Target, the ATP-dependent Clp protease adapter ClpS from Sinorhizobium: MSDNDAAAKPKIKTKPKLERPRLYKVMLVNDDYTPREFVVMVLKAVFHMSEETGYRVMMTAHKLGTSVVVVCARDIAESKAKEATELGKEAGFPLLFTTEPEE

Starting antibody Fv (chains H: and L:, each numbered sequentially; target residues carry no prefix): VH: QVQLQQPGAELVMPGASVKLSCKASGYTSTDAFMHWVKQRPGEGLEWIGEIYPYDGDTNDNQKFKGKATLTVDKSSSTAYMQLSSLTSEDSAVYYCARSDLIFKDNSRKVYWGQGTSVTVSS VL: DIQMTQSPSSLSASLGGKVTITCKASQDIHDNLAWYQHKPGKGPRLLIHYATRLQPGIPSRFSGSGSGRDYSFSISNLEPVDIATYYCLQHLNGRTFGAGTKLELK

Computed backbone of the complex, before any changes:
């Protein structure tokens, strides 16, 4: 009965010591309506980008439809995406930041 | 007010190239794209690509890769599209458009040329 | 690339009536959808941008709606000046026009 793991006592009970948290991407979504200077301003203020990095992220979203802004823990990604999107809403723009899992 | 001037018509030989122009006049914002659109007789509108005049960066429809080349001359406020290796499939009206975002009023401004009719004779 | 399926290809309608045109995107375009009017011999005219936002000077009898992949455009109280071909345009990633809808009277 207690003779082995093969009896249905898998090592599943031994929890992996630490599973790495699933990371999430914050994505900037293109809208062709929000002024470019405003998009860069949000990227600098919320995501602490340099002006040059903010411009490249914004232009990537324009050309490809979306751009990866940051990869971080889920709750941080969701909080920052919400904060950045609400800055756009307050200014009257459809600026959208979304989150999705990093695979 | 922004106006886009295009030549009315071009008659060209098969296998040749043609360079179409689109000259902007009037007040223009610095944050804008120039677009090119094709329409064959009896068919719909088809986007060819765009160019950012500030740095000359382009975003091209894959379908027109190798057919259309977009450039800009900032000193003359003129955008160009070169069509190469012309065939009868290239006979169409070609529109340019300028898509401005004017931060002051937050409205989207889009200006269209009247189009250039390109005829590739056989 | 994002595909746009526009329906119907043509419409016949009476003055004073209402018509509805639809466009379906191959993916979520996050309201990056414009509606254009095109008449022969003229450049296209932007009517609606970002799915629902009417351009200045466009009458309120033009309207747009929808989200995600599915968008609609309507003209109410049809007038003779509305005879044209109408196109949707996605502008999320590059630009893709729908095939167009030719509006005719009767």
């Amino acid at each position: 009965m207690s003779d082995n793991d093969a009896a249905a006592k898998p090592k599943i009970k031994t929890k992996p010591k630490l599973e790495r948290p699933r990371l999430y991407k914050v994505m900037l979504v293109n809208d062709d309506y929000t002024p470019r200077e405003f998009v860069v301003m949000v990227l600098k203020a919320v995501f602490h980008m340099s002006e040059e990095t903010g411009y490249r992220v914004m232009m990537t979203a324009h050309k490809l439809g979306t751009s990866v802004v940051v990869v971080c823990a889920r709750d941080i990604a969701e909080s920052k995406a919400k904060e950045a999107t609400e800055l756009g809403k307050e200014a009257g723009f459809p600026l959208l930041f979304t989150t999705e899992p990093e695979e | 007010q922004v106006q886009l001037q295009q030549p009315g018509a071009e008659l060209v030989m098969p296998g040749a190239s043609v360079k179409l122009s689109c000259k902007a006049s009037g007040y223009t914002s610095t944050d804008a794209f120039m677009h090119w659109v094709k329409q064959r007789p009896g068919e719909g509108l088809e986007w060819i690509g765009e160019i950012y005049p500030y740095d000359g960066d382009t975003n091209d429809n894959q379908k027109f890769k190798g057919k259309a080349t977009l450039t800009v001359d900032k000193s003359s406020s003129t955008a160009y599209m070169q069509l190469s290796s012309l065939t009868s499939e290239d006979s169409a009206v070609y529109y340019c458009a300028r898509s401005d975002l004017i931060f002051k009023d937050n409205s989207r401004k889009v200006y269209w040329g009247q189009g250039t009719s390109v005829t590739v004779s056989s | 690339d994002i595909q746009m399926t526009q329906s119907p290809s043509s419409l016949s309608a009476s003055l004073g009536g209402k018509v509805t045109i639809t466009c379906k995107a191959s993916q979520d375009i996050h309201d990056n959808l414009a509606w254009y009017q095109h008449k022969p011999g003229k450049g296209p005219r932007l009517l609606i941008h970002y799915a629902t936002r009417l351009q200045p000077g466009i009458p309120s009898r033009f309207s747009g709606s929808g989200s995600g992949r599915d968008y609609s455009f309507s003209i109410s109280n049809l007038e003779p000046v509305d005879i044209a071909t109408y196109y949707c345009l996605q502008h999320l990633n590059g630009r893709t026009f729908g095939a167009g809808t030719k509006l005719e009277l009767k």

None of these binders was made or assayed; all structures and binding effects are predictions.

## Design 1

H:R108→K + L:N93→R changed two residues that each lay against a target residue and hydrogen-bonded to its backbone, D32 and L64 respectively. The pair was predicted to leave the binder better able to bind, and this became the working design.

H:K108 kept the backbone bond with less packing, L:R93 kept only the packing, and H:Y52 came off R36. These contacts did not explain the gain.

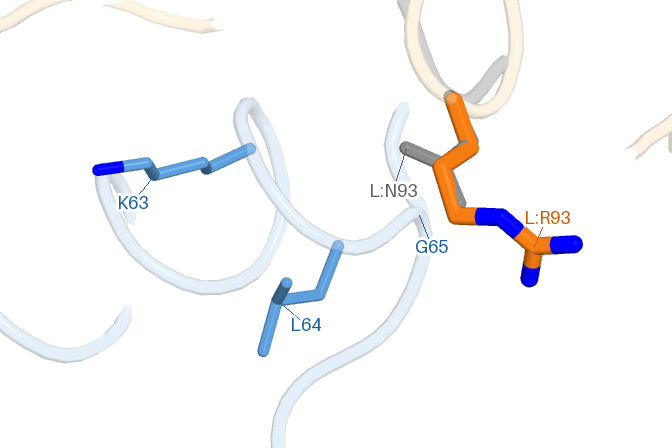
L:N93→R beside K63, L64 and G65, with the old side chain gray, the new one orange and target residues blue. Each close-up shows one of several predicted models, with close polar atoms joined by dashes; the discussion ignores those that don't recur across predictions.

## Design 2

H:F33→L replaced a ring that rested against M59 and H62. Predicted binding stayed about level, and the working design was kept.

The leucine only grazed R36 and H62. The H:D31–R36 salt bridge and H:N59–K63 contact were lost, perhaps offset by new packing of H:L101 against R36 and L:H91 against D32.

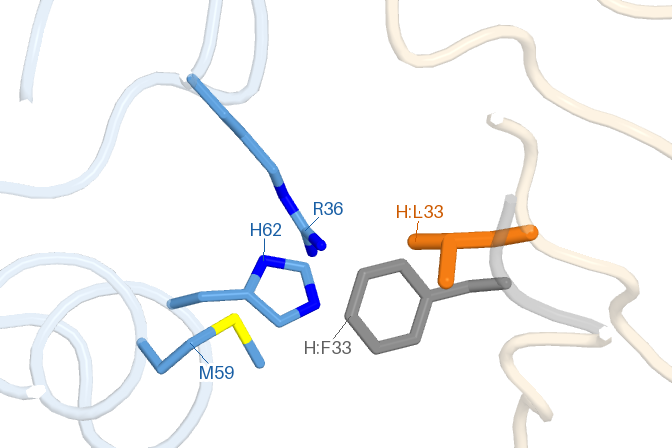
H:F33→L with R36, M59 and H62.

## Design 3

H:D31→Y + H:N59→S altered a salt-bridge partner of R36 and a residue lying against K63. The computed consequence was much worse binding, and neither mutation was kept.

H:Y31 met E37 instead, through packing and a hydrogen bond, while H:S59 hardly reached H62 or K63. Losing the charge pair may have mattered, though H:K108 also lost its bond to D32.

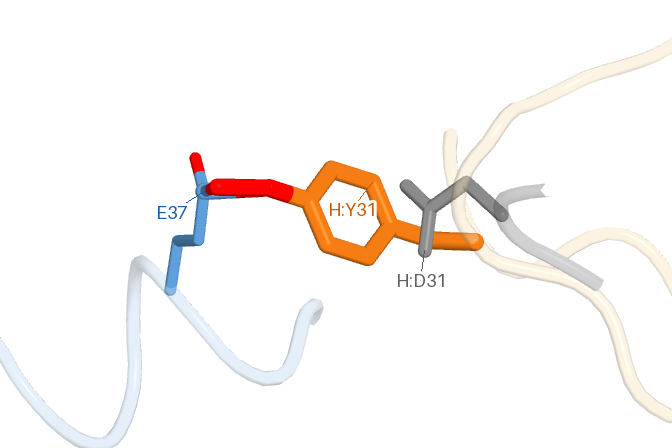
H:D31→Y near E37, with the old binder laid onto the new pose.

## Design 4

In H:E50→Y + L:R93→H, the glutamate had touched and hydrogen-bonded to H62, and the arginine had leaned on L64. With both mutations, the complex was expected to be less stable, so they were dropped.

H:Y50 only brushed H62, while L:H93 contacted L64 and G65 and bonded to the K63 backbone. The lost carboxylate–histidine bond seemed the likelier cost, but was not isolated.

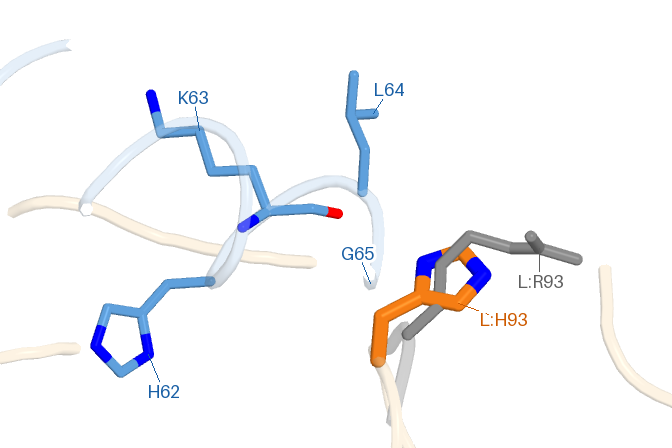
L:R93→H with H62, K63, L64 and G65.

## Design 5

H:D31→N + H:S107→P replaced the aspartate paired with R36 and a serine at the fringe of Y33. With these, the binder was predicted to bind far less avidly, and the working design stood.

Neither new residue held a steady target contact. Asparagine is about the size of aspartate but neutral, which suggested that charge mattered here, although proline may also have strained CDR-H3.

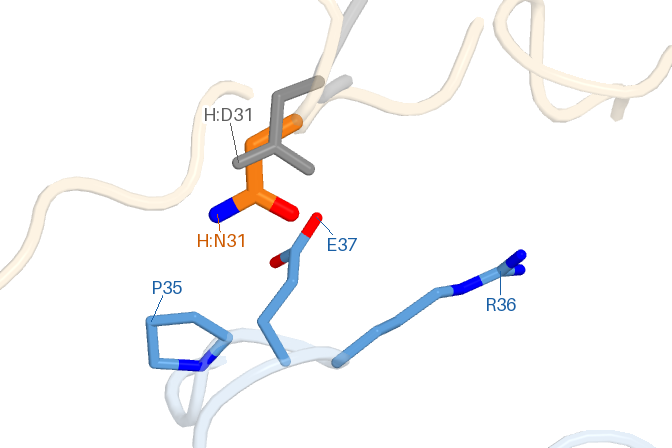
H:D31→N near P35, R36 and E37, with the old binder overlaid on the new pose.

## Design 6

H:F33→N + L:R93→K exchanged the ring against M59 and H62 and the arginine against L64. The variant was modelled as a worse binder than the working design and was set aside.

L:K93 still lay against L64. H:N33 hydrogen-bonded to H62, probably a poor substitute for nonpolar packing, and the backbone of H:N106 lost its bond to Y33.

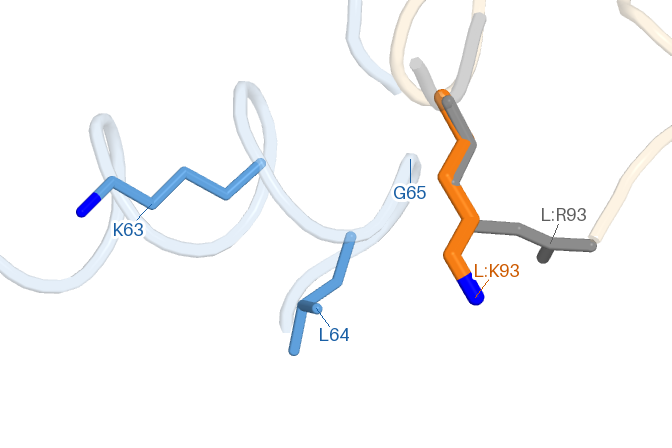
L:R93→K with K63, L64 and G65.

## Design 7

L:N32→T + L:G94→D changed an asparagine bonded to the N30 backbone and a glycine that skimmed K63. The pair was predicted to leave the binder much less able to bind and was discarded.

L:T32 scarcely reached N30 or D31, L:D94 found no lasting partner, and H:T58 and H:N59 both let go of K63. Threonine may have been too short, or CDR-L3 may have needed its flexible glycine.

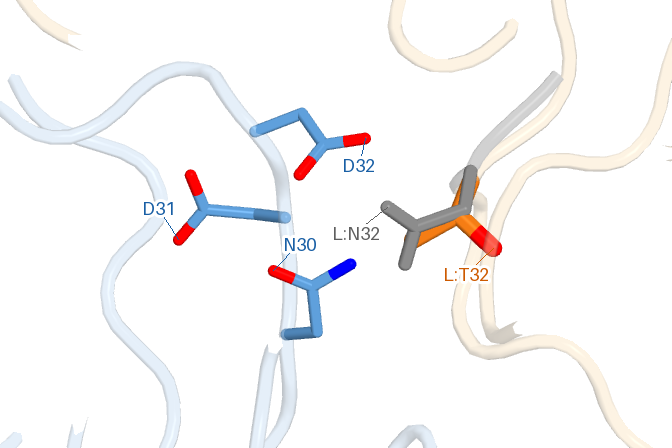
L:N32→T with N30, D31 and D32.

## Design 8

L:Y50→S removed a ring that sat against target D31 and P94. Predicted binding went up, and the mutation joined the working design.

The serine made only glancing contact with Y33 and P94. However, H:K108 gained a salt bridge to D32, L:H91 settled against D32, and L:R53 bonded to the G92 backbone, while H:N59 left K63. Less bulk probably let the neighbours fit these target loops more closely.

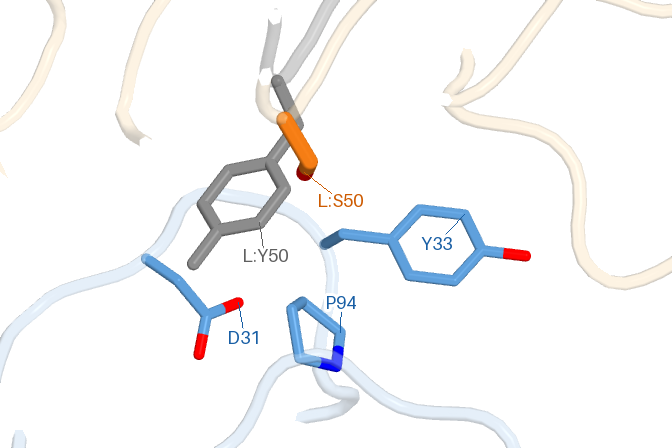
L:Y50→S with D31, Y33 and P94.

## Design 9

H:F33→Q + H:N106→A replaced the ring on M59 and H62 and a residue whose backbone bonded to Y33. As a consequence, computed binding worsened, and neither was retained.

H:Q33 hydrogen-bonded to R36 and H:A106 touched F93, while H:T58 lost its bond to K63. The new contacts apparently did not repay the lost ones.

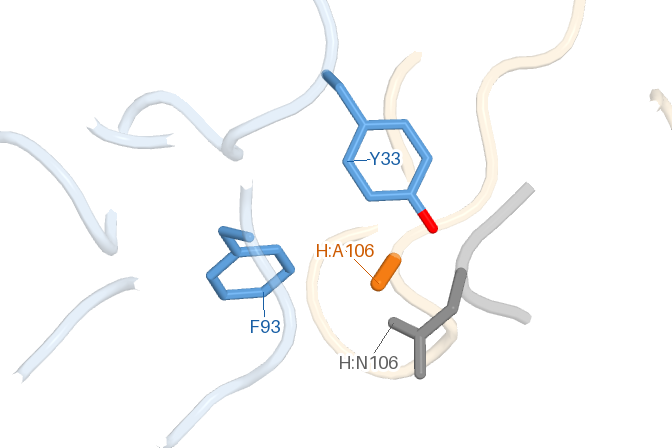
H:N106→A with Y33 and F93.

## Design 10

H:E50→R + H:K108→N changed the glutamate bonded to H62 and a lysine that touched Y33 and held D32 by both charge and backbone. Given both mutations, the complex was expected to be far less stable, and they were rejected.

H:R50 merely grazed K63, H:N108 had no steady contact, and the pose shifted. Probably two polar anchors had gone at once, and a positive charge near K63 may have added repulsion.

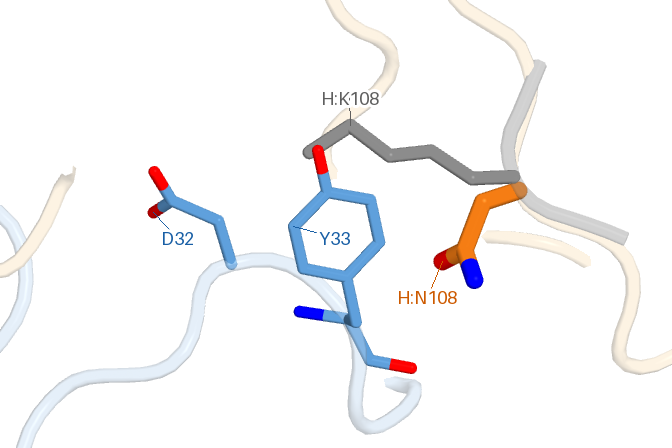
H:K108→N with D32 and Y33.

## Design 11

H:F33→I + H:D57→Y altered the ring against M59 and H62 and the salt-bridge partner of K63. With these, the binder was expected to bind less avidly, so the working design remained.

H:I33 lost steady contact, H:Y57 lay along K63, and H:D55 took over the salt bridge. H:E50 also came away from H62, so a looser hold on that histidine was a plausible cause.

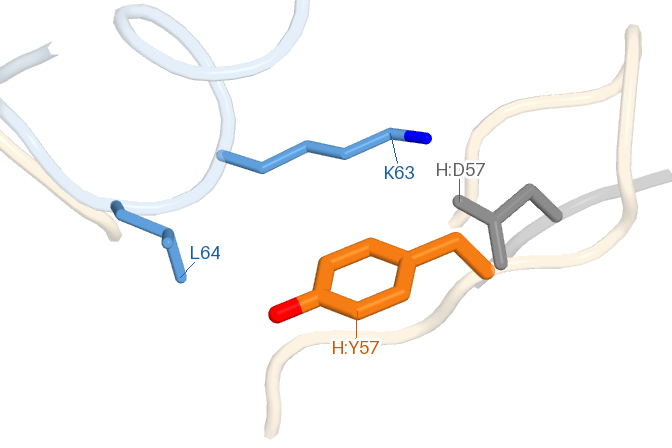
H:D57→Y with K63 and L64.

## Design 12

H:Y52→H replaced a tyrosine that hydrogen-bonded to R36 and touched M59. The variant was modelled as about as good a binder as the working design and was not adopted.

Histidine kept the R36 bond but not the M59 contact, and H:N106 reached F93. A smaller hydrogen-bonding ring seemed sufficient here.

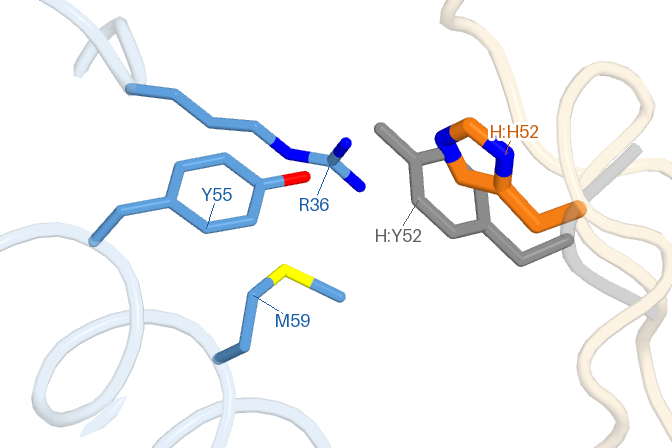
H:Y52→H with R36, Y55 and M59.

## Design 13

H:F33→S + L:L92→H changed the ring on M59 and H62 and a leucine that touched G65 and bonded through its backbone to N30. The pair was predicted to leave the binder far less able to bind and was dropped.

L:H92 preserved both contacts, whereas H:S33 held none, and the links from H:Y52 to R36, L:H30 to L96 and L:R53 to G92 disappeared. The missing ring and the more polar residue at L:92 could both have contributed.

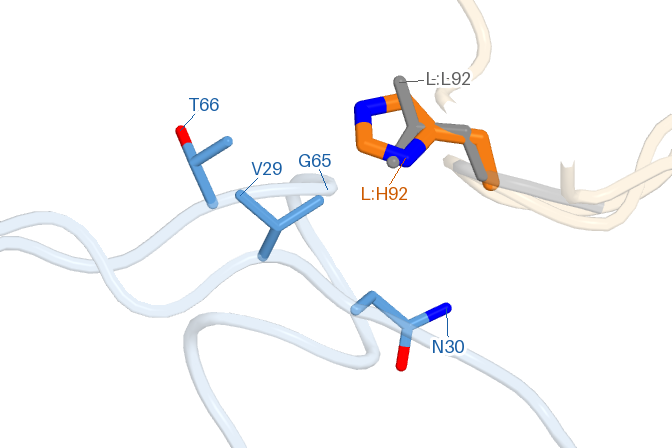
L:L92→H with V29, N30, G65 and T66.

## Design 14

In H:S99→Q + L:H91→V, the serine had no steady target contact, while the histidine had rested on D32 and bonded through its backbone to N30. Predicted binding rose, and both mutations entered the working design.

L:V91 kept both contacts, H:Q99 just reached D32, and L:N32 gained packing against target D31. A closer fit around this loop was the likely reason, though neither mutation could be credited alone.

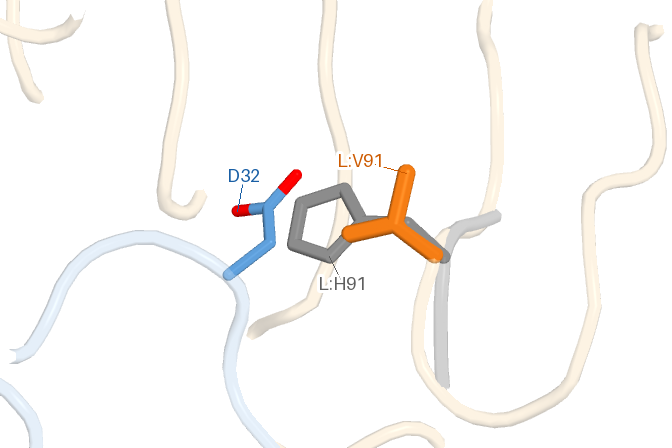
L:H91→V with D32.

## Design 15

L:L92→Q replaced the leucine that lay against G65 and bonded through its backbone to N30. The computed result was worse binding, so leucine stayed.

Glutamine kept the N30 bond and traded packing for a hydrogen bond to the G65 backbone, while H:Q99 bonded to D32. Stripping water from a polar amide may have cost more than the new bonds returned.

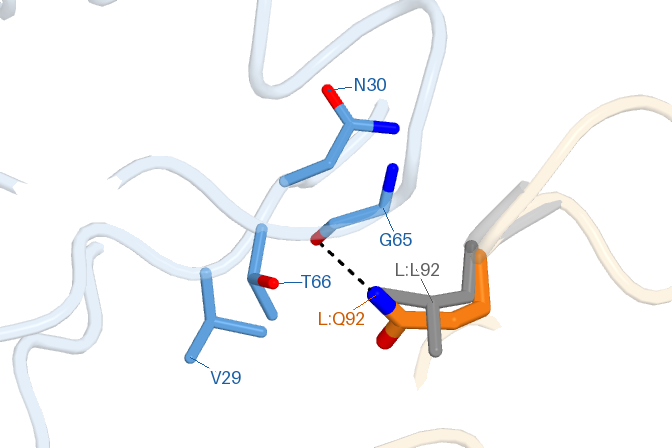
L:L92→Q with V29, N30, G65 and T66.

## Design 16

H:D31→E + H:F103→L changed the acid paired with R36 and a ring against Y33. With both in place, the complex was expected to be about as stable as before, and the working design was unchanged.

H:E31 maintained the salt bridge, and H:L103 touched Y33 and P35. Preserving charge at one site and nonpolar character at the other appeared to be enough.

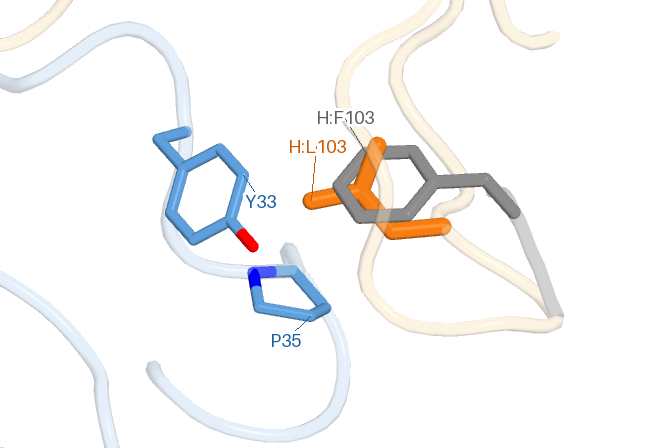
H:F103→L with Y33 and P35.

## Design 17

L:N32→Y replaced the asparagine that bonded to the N30 backbone and lay against target D31. With it, the binder was predicted to bind far less avidly, and the mutation was not kept.

The binder could not be placed reliably on the target, so no new contacts could be read. The large ring may not have fitted against this loop.

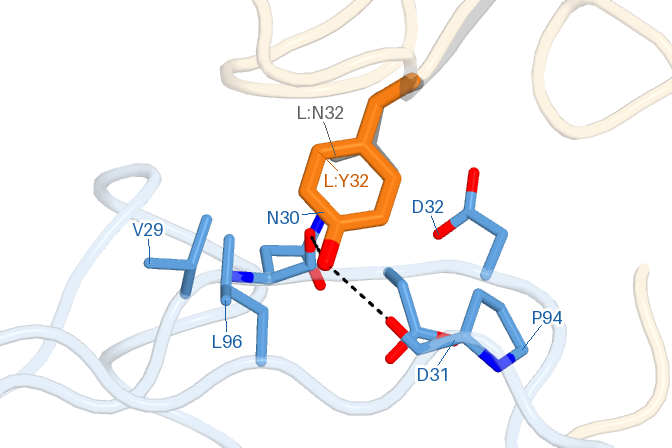
L:N32→Y with V29, N30, D31, D32, P94 and L96.

## Final design and lessons

The best was design 14, which carried H:S99→Q + H:R108→K + L:Y50→S + L:H91→V + L:N93→R. It was predicted to bind far better than the starting antibody, with a confidently modelled interface.

Final sequence: VH: QVQLQQPGAELVMPGASVKLSCKASGYTSTDAFMHWVKQRPGEGLEWIGEIYPYDGDTNDNQKFKGKATLTVDKSSSTAYMQLSSLTSEDSAVYYCARQDLIFKDNSKKVYWGQGTSVTVSS VL: DIQMTQSPSSLSASLGGKVTITCKASQDIHDNLAWYQHKPGKGPRLLIHSATRLQPGIPSRFSGSGSGRDYSFSISNLEPVDIATYYCLQVLRGRTFGAGTKLELK

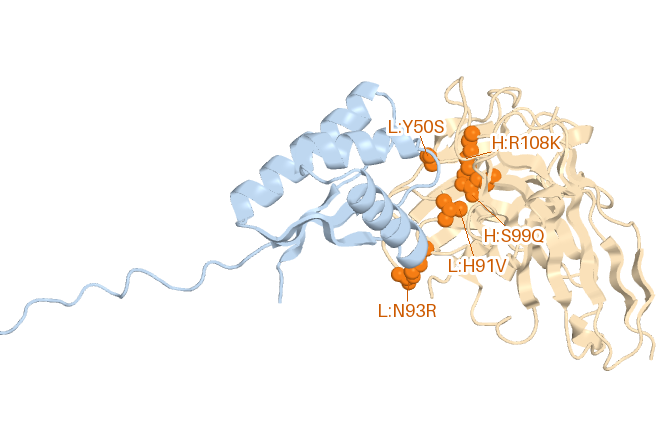
The final complex, with the target pale blue, the binder pale orange and side chains that differ from the start as orange spheres.

Along the target's helices, the predictions favored acidic partners: aspartate or glutamate at H:31 for R36, H:E50 for H62, and H:D57 for K63. They also favored phenylalanine at H:33, with leucine tolerated, and a hydrogen-bonding ring at H:52.

Around the loop from N30 to Y33, they favored asparagine at L:32, a nonpolar residue at H:103, leucine at L:92, backbone bonds from L:91 and L:92 to N30, and positive charge near D32, supplied by the unvaried L:R95. A small serine at L:50 gave the only gain traceable to a single mutation.

The predictions disfavored tyrosine at L:32 and glutamine at L:92. On the less certain evidence of paired mutations, they also disfavored removing the acids, putting polar residues or isoleucine at H:33, shortening L:32 and neutralizing H:108. Overall, they favored preserving charge pairs and nonpolar fit over trading either for new hydrogen bonds.